# Editing a minibinder against bacterial 8-oxo-dGTP diphosphatase

The binder covered a largely hydrophobic stretch of β-sheet on bacterial 8-oxo-dGTP diphosphatase, bordered by a helix and the N-terminal loop.

Target sequence: MNDLANTGKRLLLVAACALVDTDGRVLLAQRPEGKQFAGLWEFPGGKVEPGETPEQCIIRELHEEIGIETDIPCLAPLTFASHSYDDFHLLMPLFVCRRFRGIAQPREGQALKWVRPREMRDYPMPPADAPLIPFLIDLL

Starting minibinder, 71 residues: GELEEMTVDEALEVIARHLARQLLASPDPNISATLVIYVPDDDDGDPDALRAVVFDLSRRGDRARVAFRRR

The binder's first helix lay across target Leu11, Leu13, Pro77, Phe80 and Leu91 and formed salt bridges with target Glu55. Its first strand reached target Phe80 and His89. Below, target residues are labelled as such, and all others belong to the binder.

All structures were computer models, and effects on binding were predicted from them rather than measured. Each mutant was built on and compared with the incumbent, the best design so far.

## 1. p.Glu4Gln + p.Leu12Lys

The edits p.Glu4Gln + p.Leu12Lys gave a large predicted loss. Glu4, in the opening loop, had only grazed target Pro50, as helical Leu12 had target Leu91. The mutant could not be placed reliably. A charge beside the hydrophobic sheet may have been unfavorable, but such faint contacts explain little.

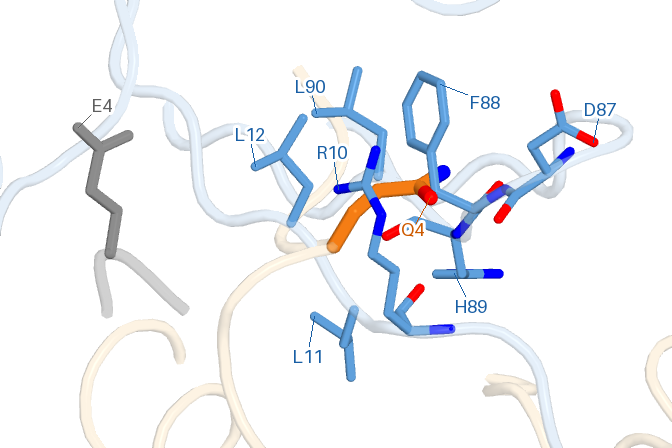
The p.Glu4Gln edit overlaid on the earlier pose near target Arg10, Leu11 and His89, with the old side chain gray, the new one orange and target residues blue. Dashes in these pictures mark polar contacts in a single prediction; some don't hold up in repeat predictions, and the text doesn't count them.

## 2. p.Leu19Tyr + p.Asp42Asn

With p.Leu19Tyr + p.Asp42Asn, the modelled interaction became much weaker, and no dependable pose emerged. Helical Leu19 had rested against target Phe80, while loop residue Asp42 skimmed target Asn6 and Lys9. Tyrosine's bulk and hydroxyl may have fitted poorly, although its effect was not isolated.

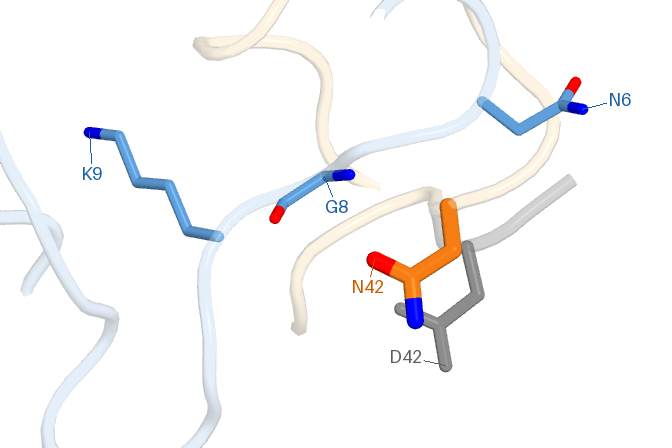
The p.Asp42Asn edit beside target Asn6, Gly8 and Lys9.

## 3. p.Pro27Asp + p.Asp42Glu

The loop edits p.Pro27Asp + p.Asp42Glu left predicted binding about the same and were not kept. Position 27 had no consistent target contact before or after, and Glu42 only brushed the target's N-terminal loop, suggesting little dependence on either original side chain.

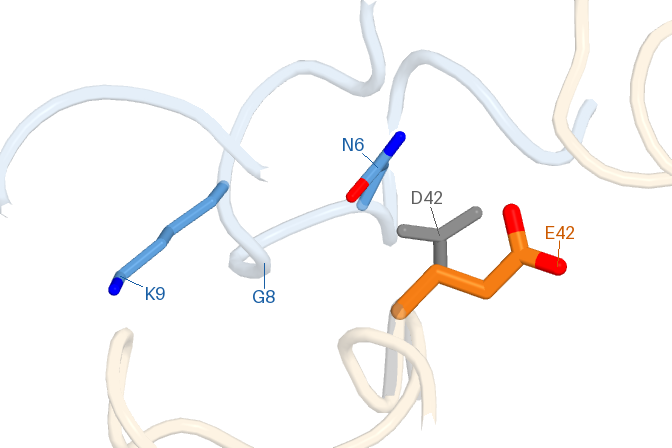
The p.Asp42Glu edit with target Asn6, Gly8 and Lys9.

## 4. p.Val8Trp + p.Ile37Ser

Together, p.Val8Trp + p.Ile37Ser were expected to hurt greatly. In the helix, Trp8 kept valine's contact with target Leu11 and also reached target Ala5, Thr7, His89 and Leu91. The binder shifted, however, and strand positions 35 and 37 both left target Phe80. The new contacts apparently could not offset the disturbed hydrophobic packing.

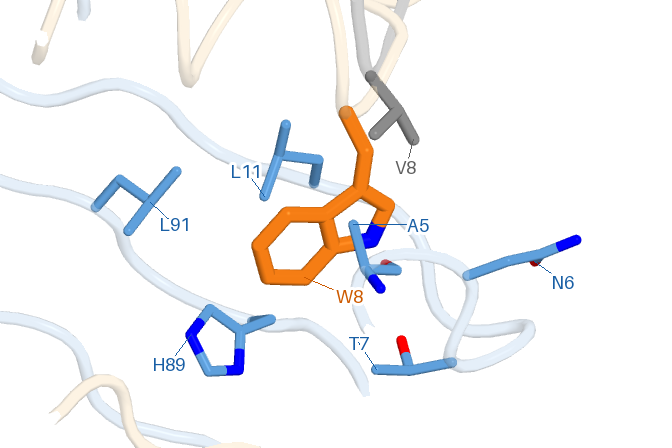
The p.Val8Trp edit among target Ala5, Thr7, Leu11, His89 and Leu91.

## 5. p.Met6Val + p.Leu35Asn

The mutant p.Met6Val + p.Leu35Asn brought a predicted gain and became the incumbent. Packing dwindled to light contact between loop position 6 and target Leu13, and between strand position 35 and target Phe80. Meanwhile, His18 gained a hydrogen bond to the backbone of target Leu94. The helix may have settled better, but neither edit could be credited alone.

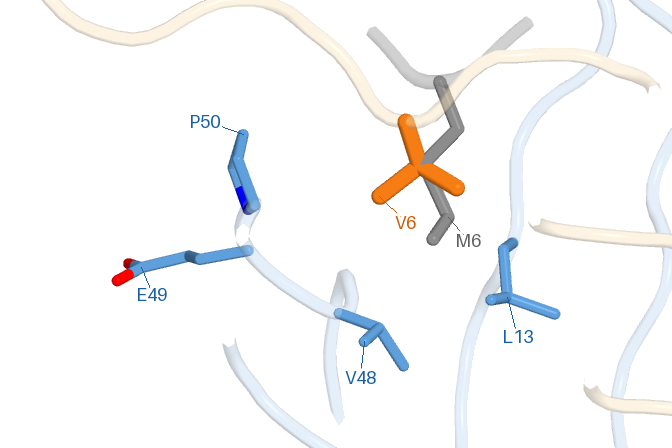
The p.Met6Val edit near target Leu13, Val48 and Pro50.

## 6. p.Ala11Val + p.Leu19His

In the helix, p.Ala11Val + p.Leu19His produced a large predicted loss, leaving the binder's placement uncertain. Ala11 had sat against target Leu11, and Leu19 against target Phe80. Branched valine may have crowded a close fit, while polar histidine may have replaced leucine's packing poorly.

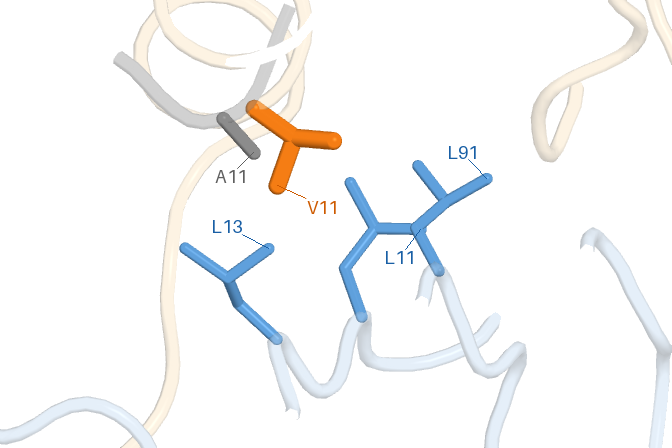
The p.Ala11Val edit with target Leu11, Leu13 and Leu91.

## 7. p.Leu3Tyr + p.Val14Leu

After p.Leu3Tyr + p.Val14Leu, the modelled interaction held level and the incumbent stayed. Tyr3, in the opening loop, met target Pro50 more fully than leucine had. Helical Leu14 retained valine's contacts with target Leu13 and Pro54. This edge seemed to accept larger side chains without rewarding them.

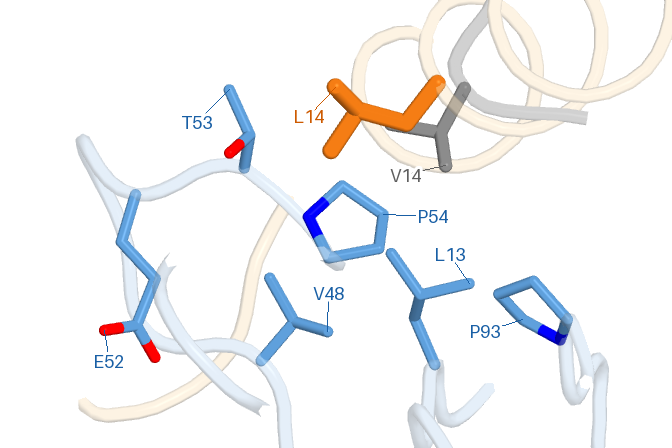
The p.Val14Leu edit beside target Leu13, Val48 and Pro54.

## 8. p.Glu4Trp + p.Ala11Tyr

Introducing p.Glu4Trp + p.Ala11Tyr sharply weakened the modelled interaction. Trp4 spread over target Lys47, Glu49 and Pro50, while Tyr11 added contact with target Leu91 and a hydrogen bond to target Ser82. The binder moved, separating Val14 from target Pro54, Ile15 from target Pro93 and His18 from target Leu94. The large rings plausibly pushed the helix out of place.

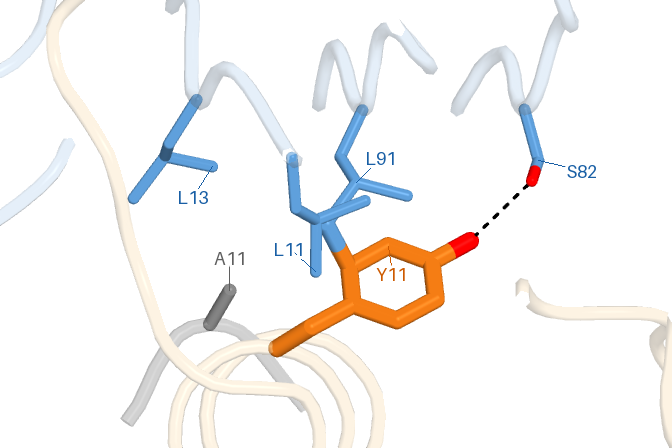
The p.Ala11Tyr edit among target Leu11, Leu13, Ser82 and Leu91.

## 9. p.His18Met + p.Tyr38Asn

For p.His18Met + p.Tyr38Asn, the predicted loss was large. Helical His18 had combined ring packing with hydrogen bonds to the backbone of target Thr79 and Leu94. Methionine still packed there but lacked those bonds, and Ile15 and Leu19 lost contacts. Asn38 preserved the strand's backbone bond to target His89, making the histidine edit the likelier cause.

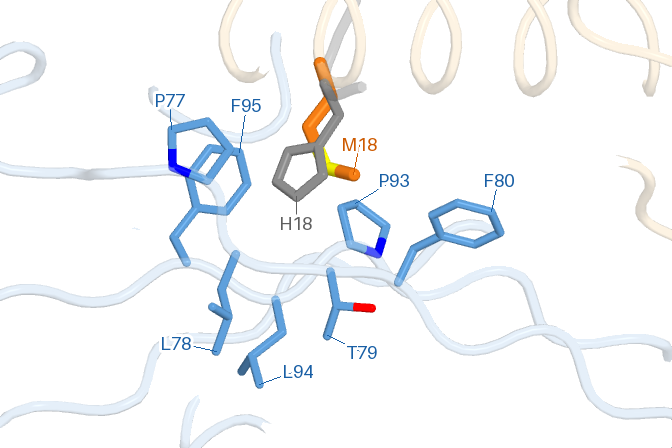
The p.His18Met edit with target Pro77, Thr79, Pro93 and Leu94.

## 10. p.Ile15Thr + p.Asn35Asp

The pair p.Ile15Thr + p.Asn35Asp was expected to hurt severely and yielded no trustworthy pose. Helical Ile15 had nestled among target Phe80, Leu91 and Pro93, with Asn35 at the fringe of target Phe80. A smaller, polar threonine and a new negative charge probably both suited this nonpolar patch poorly.

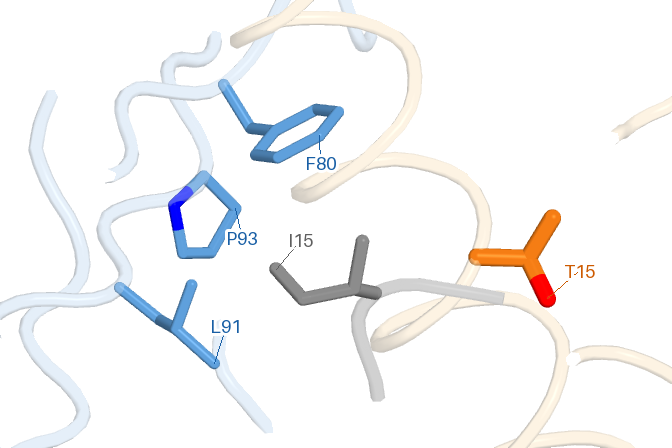
The p.Ile15Thr edit overlaid on the earlier pose, with target Phe80, Leu91 and Pro93.

## 11. p.Leu3Arg + p.Ala11Leu

With p.Leu3Arg + p.Ala11Leu came a large predicted loss. Leu3 had scarcely reached target Pro50, whereas Ala11 had lain against target Leu11, and the mutant's contacts could not be assigned reliably. Like valine and tyrosine before it, leucine suggested limited room at position 11, although each had a companion edit.

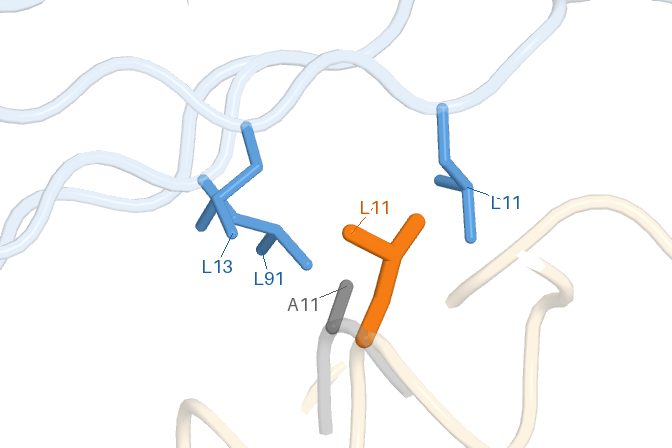
The p.Ala11Leu edit near target Leu11, Leu13 and Leu91.

## 12. p.Gln22Ala + p.Tyr38Glu

The edits p.Gln22Ala + p.Tyr38Glu strengthened the modelled interaction and were carried forward. Helical Ala22 stayed against target Pro77 and Leu78 without glutamine's hydrogen bond, and Glu38 kept its backbone bond to target His89. Pro40 gained contact with target Gly8, while Arg21 lost its bond to target Leu75. These changes did not clearly explain the gain.

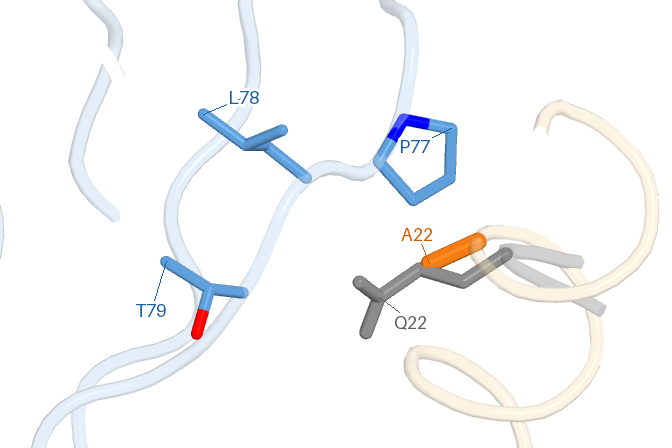
The p.Gln22Ala edit beside target Pro77, Leu78 and Thr79.

## 13. p.Ala22Asp + p.Leu50Tyr

Combining p.Ala22Asp + p.Leu50Tyr gave a predicted loss. In the second strand, Tyr50 replaced leucine's marginal contacts with fuller packing and hydrogen bonds to target Lys9 and Ser84, but Pro47 lost its backbone pairing with target Lys9. Asp22 put a charge against nonpolar target Pro77 and Leu78. Either cost could have outweighed the new bonds.

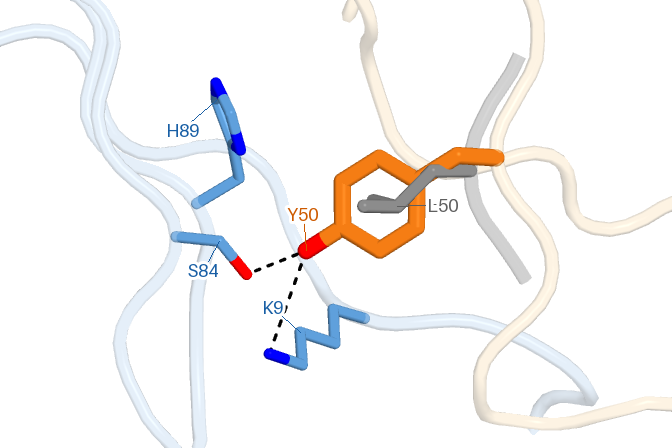
The p.Leu50Tyr edit with target Lys9, Ser84 and His89.

## 14. p.Val8Trp + p.Arg21Asn

Under p.Val8Trp + p.Arg21Asn, the modelled interaction grew far weaker, with no convincing bound arrangement. Val8 had contacted target Leu11, while helical Arg21 had lain along target Pro77 and paired with target Glu55. Neutral asparagine could not supply that salt bridge, and tryptophan may again have been too bulky.

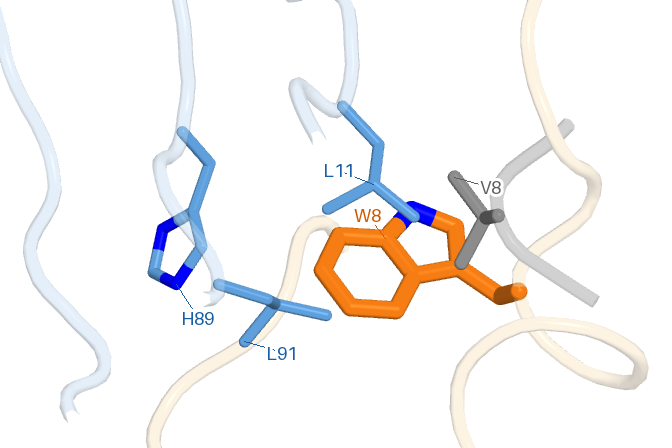
The p.Val8Trp edit near target Leu11, His89 and Leu91.

## 15. p.Glu4Tyr + p.Pro40Tyr

The mutant p.Glu4Tyr + p.Pro40Tyr showed a large predicted loss. Position 4 went from no stable contact to glancing ones. In the first strand, Pro40 had fitted against target Gly8, Lys9 and His89, whereas tyrosine hardly engaged them, and Pro47 lost its backbone bond to target Lys9. Proline's compact, rigid ring may have organized this region.

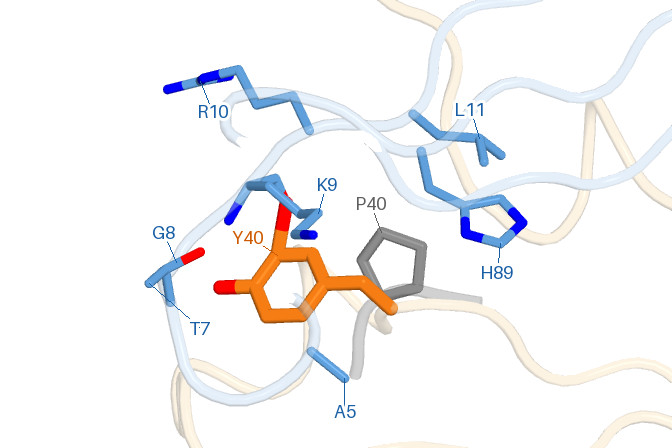
The p.Pro40Tyr edit beside target Gly8, Lys9 and His89.

## 16. p.Arg21Lys + p.Ala25Leu

The helix edits p.Arg21Lys + p.Ala25Leu were expected to help, and this mutant became the incumbent. Lys21 preserved the salt bridge to target Glu55 and the contact with target Pro77. Leu25 reached target Ala76, where alanine had made no lasting contact. This extended hydrophobic packing was a plausible, though unisolated, source of the gain.

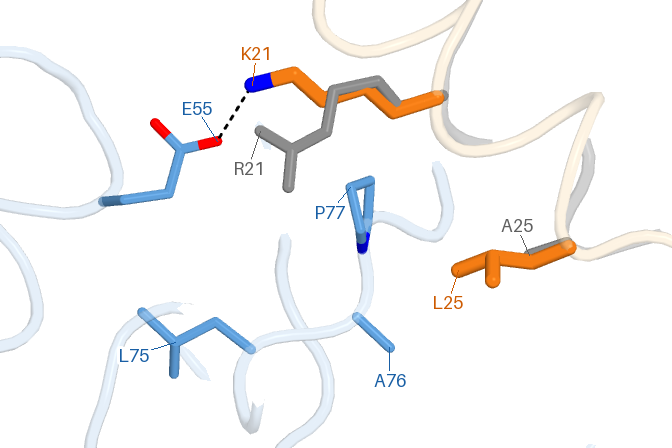
The p.Arg21Lys + p.Ala25Leu edits with target Glu55, Leu75, Ala76 and Pro77.

## 17. p.Glu4Gly + p.Ile15Leu

Making p.Glu4Gly + p.Ile15Leu left predicted binding essentially unchanged, so neither was retained. Gly4 exchanged packing against target Pro50 for a backbone bond with target Leu13, and Val6 paired with the backbone of target Leu11. Leu15 held target Phe80 and Leu91 but released target Pro93. Gains in the loop may have balanced the reduced helix packing.

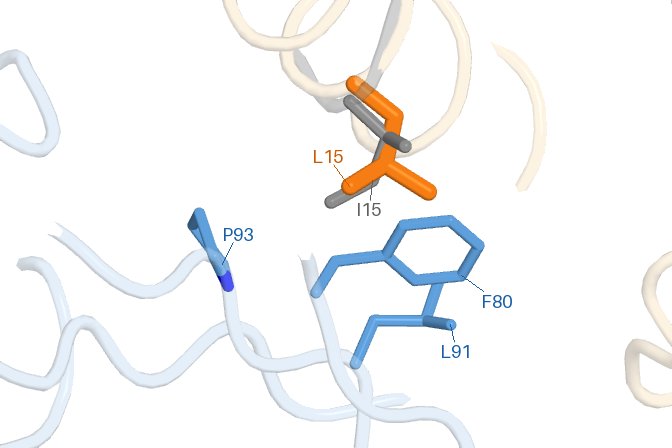
The p.Ile15Leu edit among target Phe80, Leu91 and Pro93.

## 18. p.Asp41Ser + p.Asp48Asn

The loop edits p.Asp41Ser + p.Asp48Asn were predicted to be roughly neutral, and the incumbent stood. Position 41 lost faint contact with target Thr7 and Gly8, while position 48 remained just within reach of target Lys9. Neither negative charge appeared important.

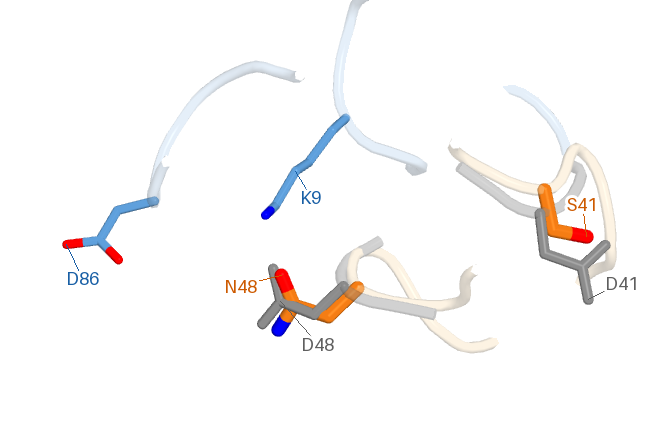
The p.Asp41Ser + p.Asp48Asn edits with target Lys9 and Asp86.

## The resulting design

Mutant 16 was the best overall, with a large predicted gain over the start. It carried p.Met6Val + p.Arg21Lys + p.Gln22Ala + p.Ala25Leu + p.Leu35Asn + p.Tyr38Glu.

Final sequence: GELEEVTVDEALEVIARHLAKALLLSPDPNISATNVIEVPDDDDGDPDALRAVVFDLSRRGDRARVAFRRR

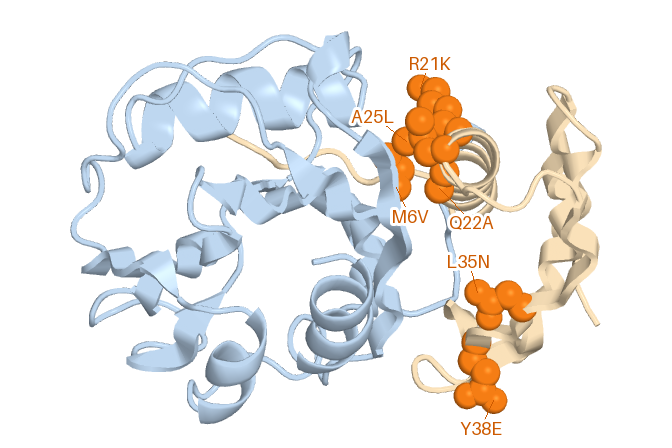
The final complex, with the target pale blue, the binder pale orange and side chains that differ from the start as orange spheres.

## What this target wants from a binder

The predictions favored a closely fitted helix with an aliphatic face: Val8 and a small Ala11 toward target Leu11, valine or leucine at 14 against target Leu13 and Pro54, and isoleucine or leucine at 15 joining Leu19 on target Phe80. Within that face, they favored His18, which both packed and hydrogen-bonded to the target backbone.

Farther along, the preferred design had a positive charge at 21 for target Glu55, alanine at 22 and leucine at 25 for target Ala76. Its strand supplied hydrophobic Ile37 against target Phe80, a backbone bond from position 38 to target His89, and Pro40 beside target Lys9.

The predictions disfavored bulk at 8, 11 and 40, polar replacements at 15, 19 and 37, and a negative charge at 22. Because edits came in pairs, these preferences remain inferences. Added peripheral contacts brought no predicted benefit when the central packing was displaced.